Changes to an antibody Fv against a gamma-butyrobetaine hydroxylase-like domain

The target was the gamma-butyrobetaine hydroxylase-like N-terminal domain-containing protein from the Bacteroidota/Chlorobiota group.

Target sequence: MEPIEITKIDGDKLKITWLDGFVSVISLKDLRDNCPCASCQGEQVGFKKFEPLKLDVIKPGTYEIDSIEPVGNYAIQIIWKDGHDTGIYSFEYLRQVMEKFGTKI

Starting Fv, with heavy and light chains each numbered sequentially: VH: QVQLVQSGAEVKKPGASVKVSCKASGYTFTSYVINWVRQATGQGLEWMGWIDAKTGRTGYAQKFQGRVTMTRNTSISTAYMELSSLRSEDTAVYYCARPRIYFNIQAMPYWGQGTTVTVSS VL: QSVLTQPPSVSAAPGQKVTISCSGSSSNIGVFTVSWYQQLPGTAPKLLIYDDNERESGIPDRFSGSKSGTSATLGITGLQTGDEADYYCGTLEVGGTRSVVFGGGTKLTVL

Structure prediction before any mutation:
Amino acid sequence: MEPIEITKIDGDKLKITWLDGFVSVISLKDLRDNCPCASCQGEQVGFKKFEPLKLDVIKPGTYEIDSIEPVGNYAIQIIWKDGHDTGIYSFEYLRQVMEKFGTKI
Amino acid sequence: QVQLVQSGAEVKKPGASVKVSCKASGYTFTSYVINWVRQATGQGLEWMGWIDAKTGRTGYAQKFQGRVTMTRNTSISTAYMELSSLRSEDTAVYYCARPRIYFNIQAMPYWGQGTTVTVSS
Amino acid sequence: QSVLTQPPSVSAAPGQKVTISCSGSSSNIGVFTVSWYQQLPGTAPKLLIYDDNERESGIPDRFSGSKSGTSATLGITGLQTGDEADYYCGTLEVGGTRSVVFGGGTKLTVL
């Protein structure tokens, strides 16, 4: 299943609508905290409990999206304004994050 | 500046095919889809389908499934729409259009100039 | 028959306000954002509004969009004779692939 509409709302949330009609809204913080890249997850893959970033590692723009790019027909890349761009969210993983941490509409 | 330039007017007989081109410039062609929309004289807008410029994936409106083929050539930043088994009711202006962003294909600020296709005996 | 229903025509005098409705369903407007287009005679459609209520660059603020439930509305204030055009709403439809749907269009006449 794939996302077909992605819209930023309220300046700090992302609304994603899926091909099957599922709609969920997630905070940018929750989305960033679940970035699947190796540096964010270490060598583990999967869901991650919320652990607040320490203030001394939070750069300006850490929870602000610069752009969202398609990766093939199976994922998105989220580029953050702090320069973080290694998060490739497969549609399967993104859906799981939206179901677990998002608010269904 | 984003620009979409389409091929010229076509006159066809029923049963023939037409292939309209749409050359893109001013942006990274492979980062977006291209929509095709047609409009018969005095009628509304009718969406025909989209093509993903990077992957070549397509989505066609059910009405045109089986008669339309959308392709692209990334080396010259050009999208194509081919409609086969033409009928008189296919007489229309055909537009290509690019959305604002990849993940909202129906919000289209950039349109080609239109290509008139006339199907007559 | 169009999936999105618009009145066929509306009219008003210069300086007045008009609204154009777009009625859909839970499988389109209810879950997706709405765009609005202006089409002057002999020209390609021009995007006015996207994301329900965001004006495209260069569109004056007398054009506005709103959405409630499964209906969307385009508002035009301070009508000018140059606003005489066809207006279309557009959105996505739930389905097995991404599908764009348009309303049937509304002809605005400025007296």

All structures and binding effects described here were computed, and none was measured.

1. The variant with G to R at light position 95, in CDR-L3, was predicted to lose affinity. The glycine had only grazed target L19, and with arginine the binder could not be placed reliably. The loop may have needed glycine's small size or backbone freedom. The starting design remained the reference, the design to beat.

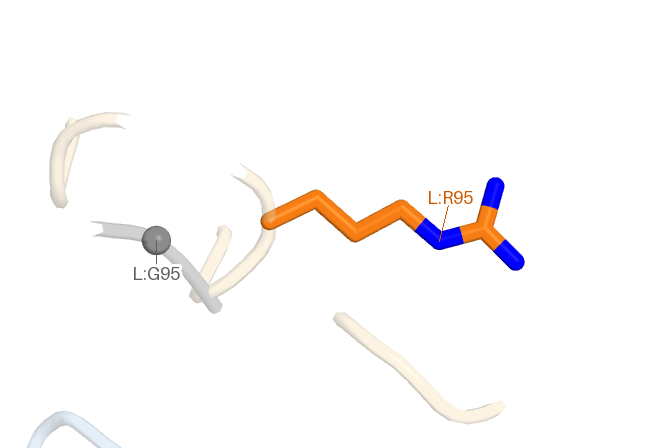
Light G to R at position 95, overlaid on the earlier pose, with old in gray and new in orange; target residues, blue in close-ups, are too distant to appear. Each close-up shows one of several predicted models, with close polar atoms joined by dashes; the discussion ignores those that don't recur across predictions.

2. The model suggested that F to L at light position 32, in CDR-L1, left affinity far higher than before. Both side chains lay against target strand residues I4, E5 and T17, so the contacts alone did not explain the gain. The smaller, more flexible leucine perhaps fitted that surface better than a rigid ring. This variant became the reference.

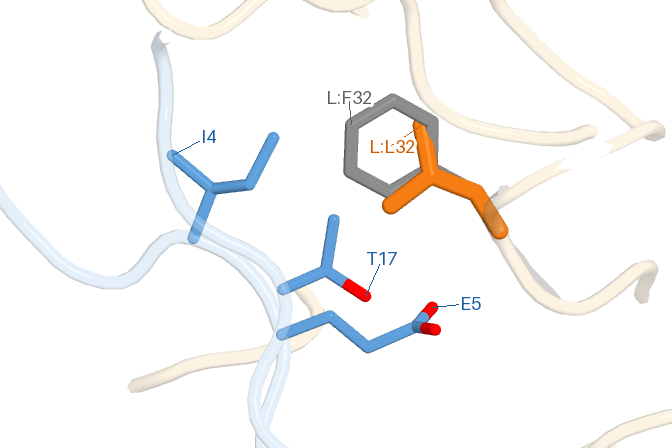
Light F to L at position 32, with target I4, E5 and T17.

3. Changing G to E at light position 96, in CDR-L3, rendered the binder about as potent as the reference in the prediction. Either residue merely brushed target L19, so the added charge apparently found nothing to attract or repel. The change was not kept.

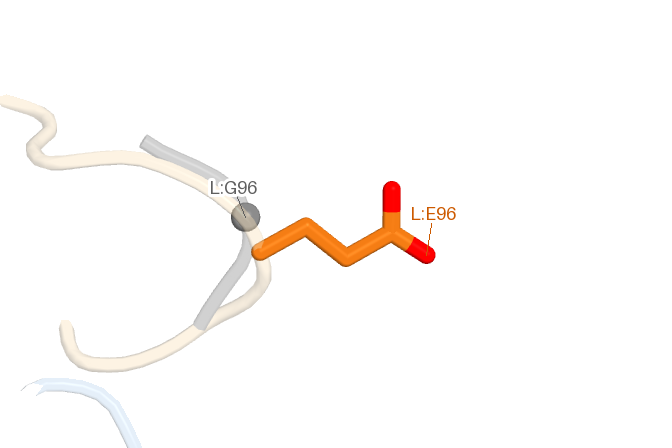
Light G to E at position 96, with no target residue near enough to draw.

4. With heavy R to Y at position 57 in CDR-H2, plus Y to N at 102 and F to M at 103 in CDR-H3, the complex was expected to form less readily. Heavy position 57 traded a salt bridge with target E2 for contact with N73, while heavy N102 stayed against target P70. Heavy M103 kept target I6 and I76 and made a backbone hydrogen bond with I6, but lost P3 and I68. Light R98 also gained a hydrogen bond to the target P3 backbone. The new bonds seemingly did not offset the losses, though no single change could be blamed. The reference stood.

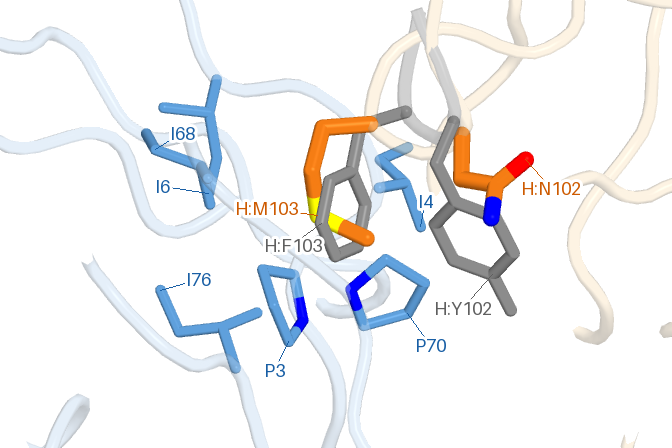
Heavy F to M at position 103 and Y to N at 102, with target P3, I6, I68, P70 and I76.

5. For L to N at light position 32, the predicted call was much weaker binding. Leucine had rested against target I4, E5 and T17, whereas asparagine only skimmed E5, K15 and T17. The two side chains are similar in size, which suggested that nonpolar character mattered here. Leucine stayed.

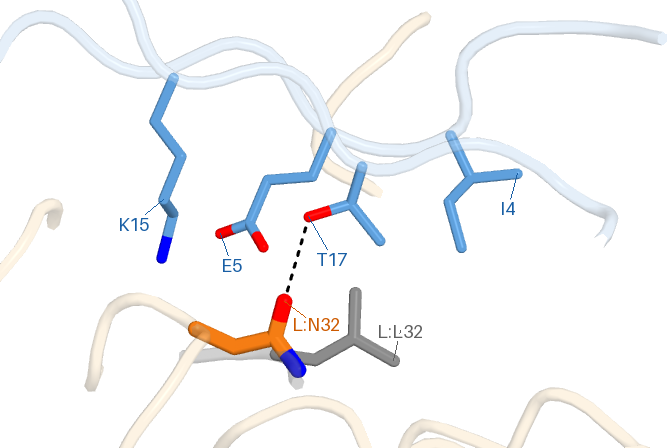
Light L to N at position 32, with target I4, E5, K15 and T17.

6. The computed verdict on heavy F to D at position 103, light L to I at 32 and light D to T at 51, in CDR-L2, was greatly worsened binding. Previously, heavy F103 had met target P3, I6, I68 and I76, light L32 had covered target I4, E5 and T17, and light D51 had touched target T7. The variant had no dependable pose. Placing a charge in a hydrophobic patch was a plausible cause, but this step did not isolate it. All three changes were dropped.

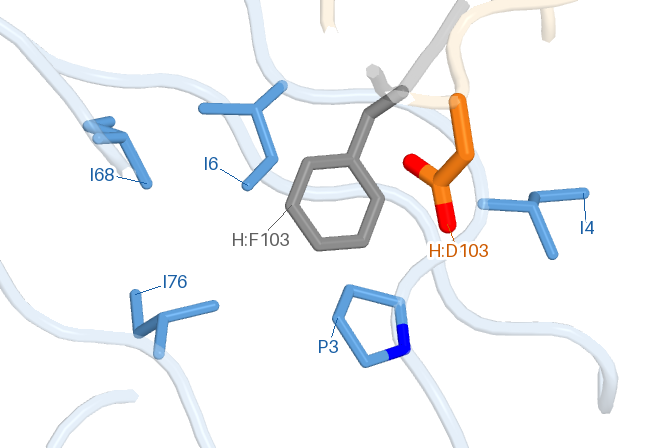
Heavy F to D at position 103, overlaid on the earlier pose, with target P3, I4, I6, I68 and I76.

7. The variant with G to A at light position 96 was predicted to keep roughly the same affinity. Like glycine and glutamate, alanine made only glancing contact with target L19, which pointed to a tolerant position at the rim. The reference was unchanged.

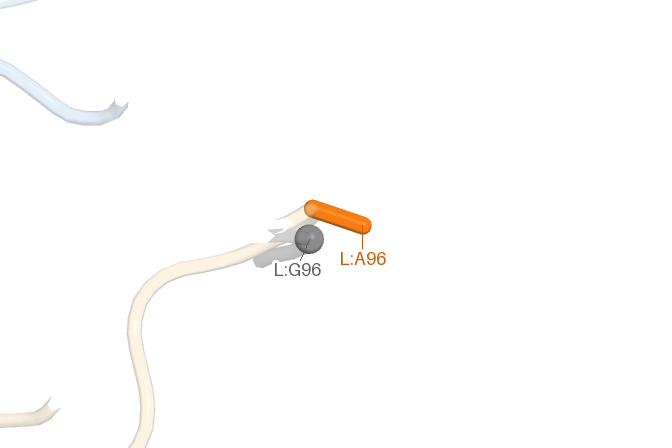
Light G to A at position 96, with no target residue within drawing range.

8. The model suggested that Y to L at heavy position 102 left affinity lower than before. Both residues leaned on target P70. Aromatic rings often stack well against proline, so leucine may have kept the contact in a poorer form. Tyrosine was retained.

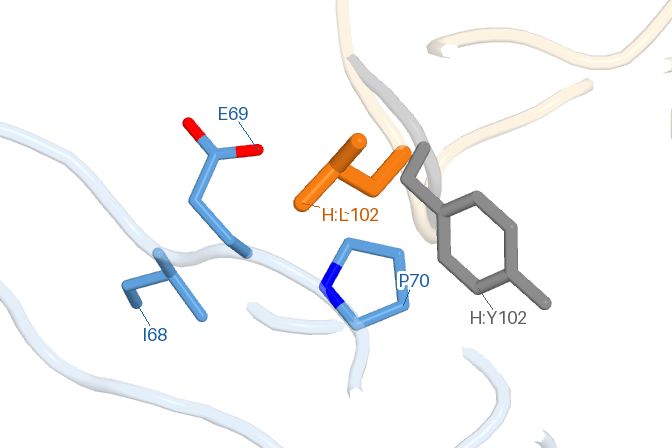
Heavy Y to L at position 102, with target I68, E69 and P70.

9. Changing Q to H at heavy position 106, in CDR-H3, rendered the modelled binder more potent than the reference. Glutamine had scarcely reached target E5, while histidine lay against it and formed a hydrogen bond. The ring probably held a donor in a better position for the carboxylate. This variant, which still carried light L32, became the reference.

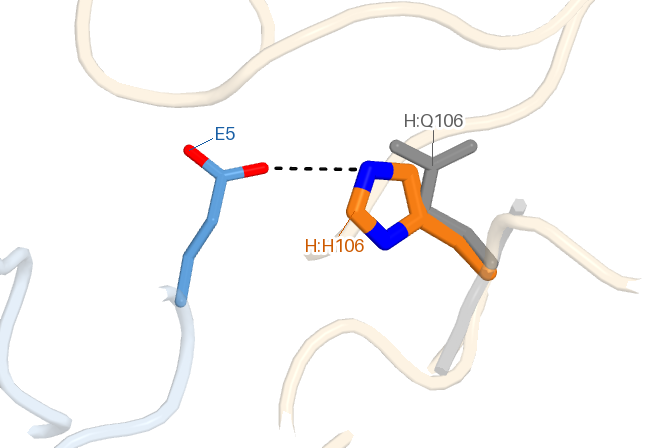
Heavy Q to H at position 106, with target E5.

10. After R to S at heavy position 57, the complex was expected to form about as readily. The salt bridge with target E2 disappeared, leaving faint contact with target N73. That bridge apparently contributed little, as is common when water competes for both charges. Arginine stayed in the reference.

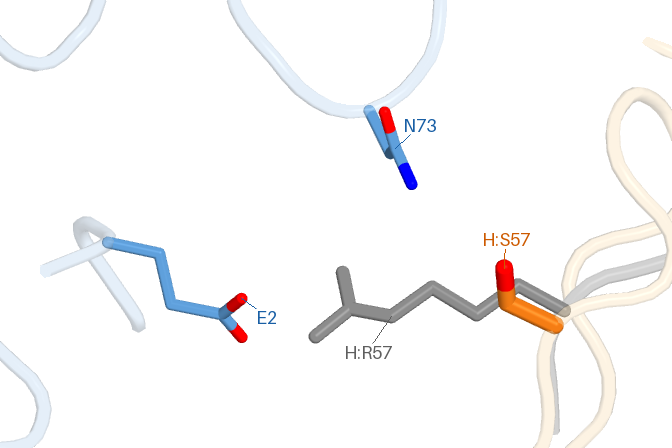
Heavy R to S at position 57, with target E2 and N73.

11. For F to S at heavy position 103, the predicted call was sharply reduced binding. In the reference, the ring had nestled among target P3, I6, I76 and F91, and with serine no trustworthy pose emerged. Because this change came alone, it was the clearest sign that heavy F103 served as a hydrophobic anchor. Phenylalanine was kept.

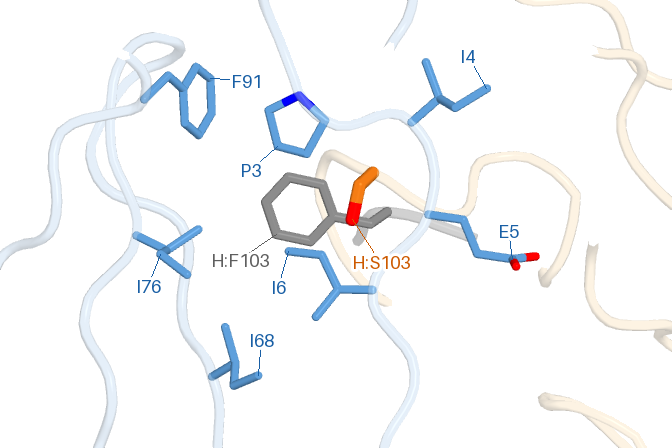
Heavy F to S at position 103, with target residues including P3, I6, I76 and F91.

12. The computed verdict on S to V at heavy position 31, in CDR-H1, was essentially steady binding. Both residues only just reached target P70, presumably too distantly for the extra nonpolar surface to help. The change was set aside.

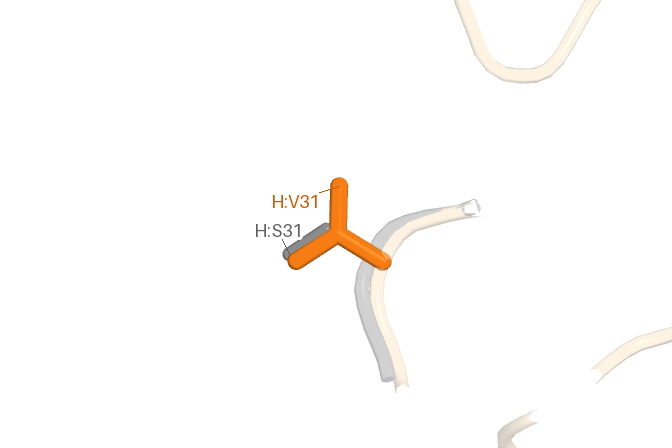
Heavy S to V at position 31, with no target residue close enough to show.

13. The variant combining heavy R to Q at position 57, heavy F to I at 103 and light L to Y at 32 was predicted to lose a great deal of affinity. Heavy Q57 gave up the bridge to target E2 and found no lasting partner. Heavy I103 met target P3, I4, E5 and I6 but no longer I76 or F91. Light Y32 kept leucine's partners, yet light V31 lost its backbone hydrogen bond to target T17 and its contact with V23, and light V94 left target G21. A shorter anchor and a ring back at light position 32 may both have hurt, but their effects could not be separated. The reference stood.

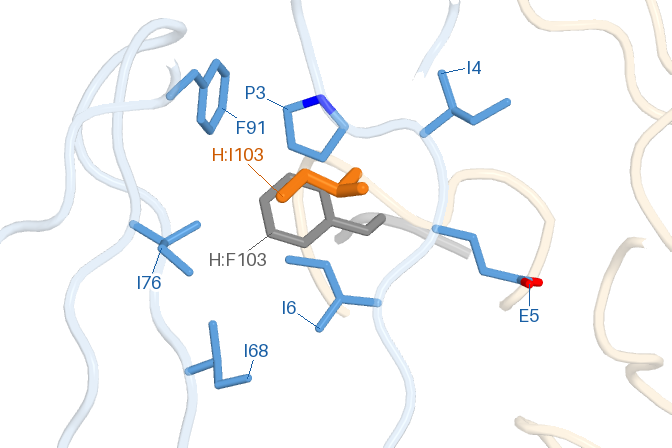
Heavy F to I at position 103, with target P3, I4, E5, I6, I68, I76 and F91.

14. The model suggested that L to S at light position 92, in CDR-L3, left affinity about where it was. Contact with target I4 was lost, while heavy N104 gained a hydrogen bond to target T7. Either these balanced or neither mattered much. The change was not carried forward.

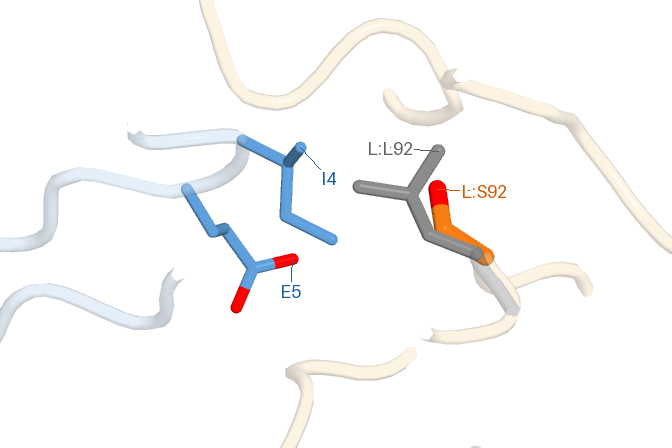
Light L to S at position 92, with target I4 and E5.

15. Together, heavy I to F at position 101 in CDR-H3, light L to A at 92 and light G to P at 96 were predicted to render the binder more potent than the reference. Heavy I101 had only grazed target I6, whereas phenylalanine settled against I6 and I68. Light A92 kept just a trace of the contact with target I4, light P96 remained marginal to target L19, and light V94 gained contact with target D20. Fuller coverage of the hydrophobic patch was a reasonable explanation, although proline might also have steadied CDR-L3, and none of these changes was tested alone. All three were kept.

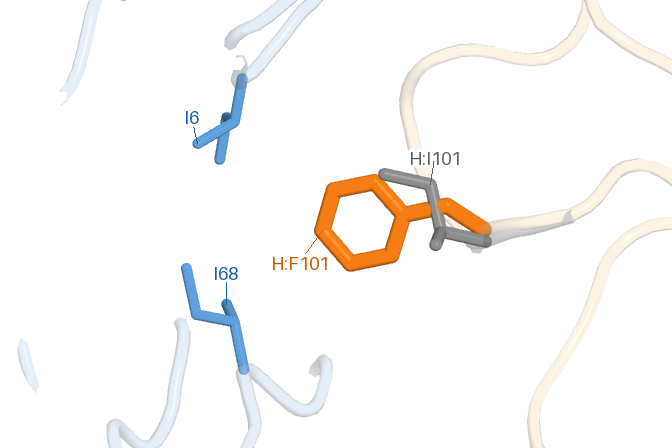
Heavy I to F at position 101, with target I6 and I68.

The step 15 variant was the best overall, with a confidently modelled interface and far better predicted binding than the start. It differed from the start by heavy F101 and H106 and light L32, A92 and P96.

Final sequence: VH: QVQLVQSGAEVKKPGASVKVSCKASGYTFTSYVINWVRQATGQGLEWMGWIDAKTGRTGYAQKFQGRVTMTRNTSISTAYMELSSLRSEDTAVYYCARPRFYFNIHAMPYWGQGTTVTVSS VL: QSVLTQPPSVSAAPGQKVTISCSGSSSNIGVLTVSWYQQLPGTAPKLLIYDDNERESGIPDRFSGSKSGTSATLGITGLQTGDEADYYCGTAEVGPTRSVVFGGGTKLTVL

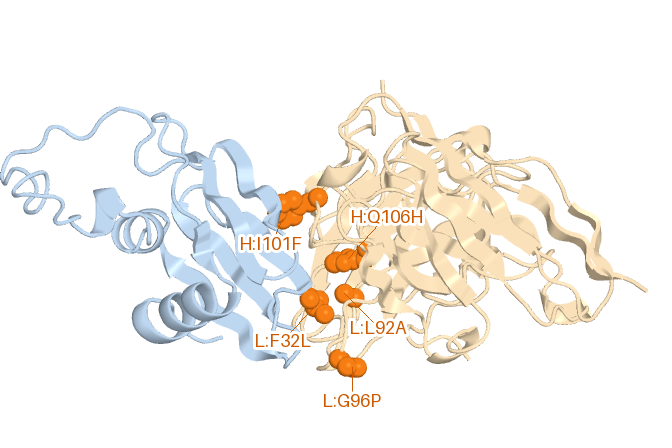
The whole final complex, with the target in pale blue, the binder in pale orange and side chains that differ from the start as orange spheres.

Overall, the predictions favored an aromatic CDR-H3 over the target's hydrophobic patch: heavy F103 among target P3, I6, I76 and F91, heavy Y102 against target P70 and, less certainly, heavy F101 against target I6 and I68. Around target E5, they favored a medium-sized aliphatic residue, leucine, at light position 32 and a hydrogen-bonding histidine at heavy position 106. Further hydrogen bonds in the final model joined light T33 to target E5, heavy N104 to the target I6 backbone, and the backbones of light V31 and G95 to target T17 and L19, respectively.

Heavy positions 31 and 57 and light positions 92 and 96 tolerated the single changes tried. The predictions argued against a small polar residue at heavy 103, giving up the ring at heavy 102, an aromatic or polar residue at light 32, and arginine in place of light G95.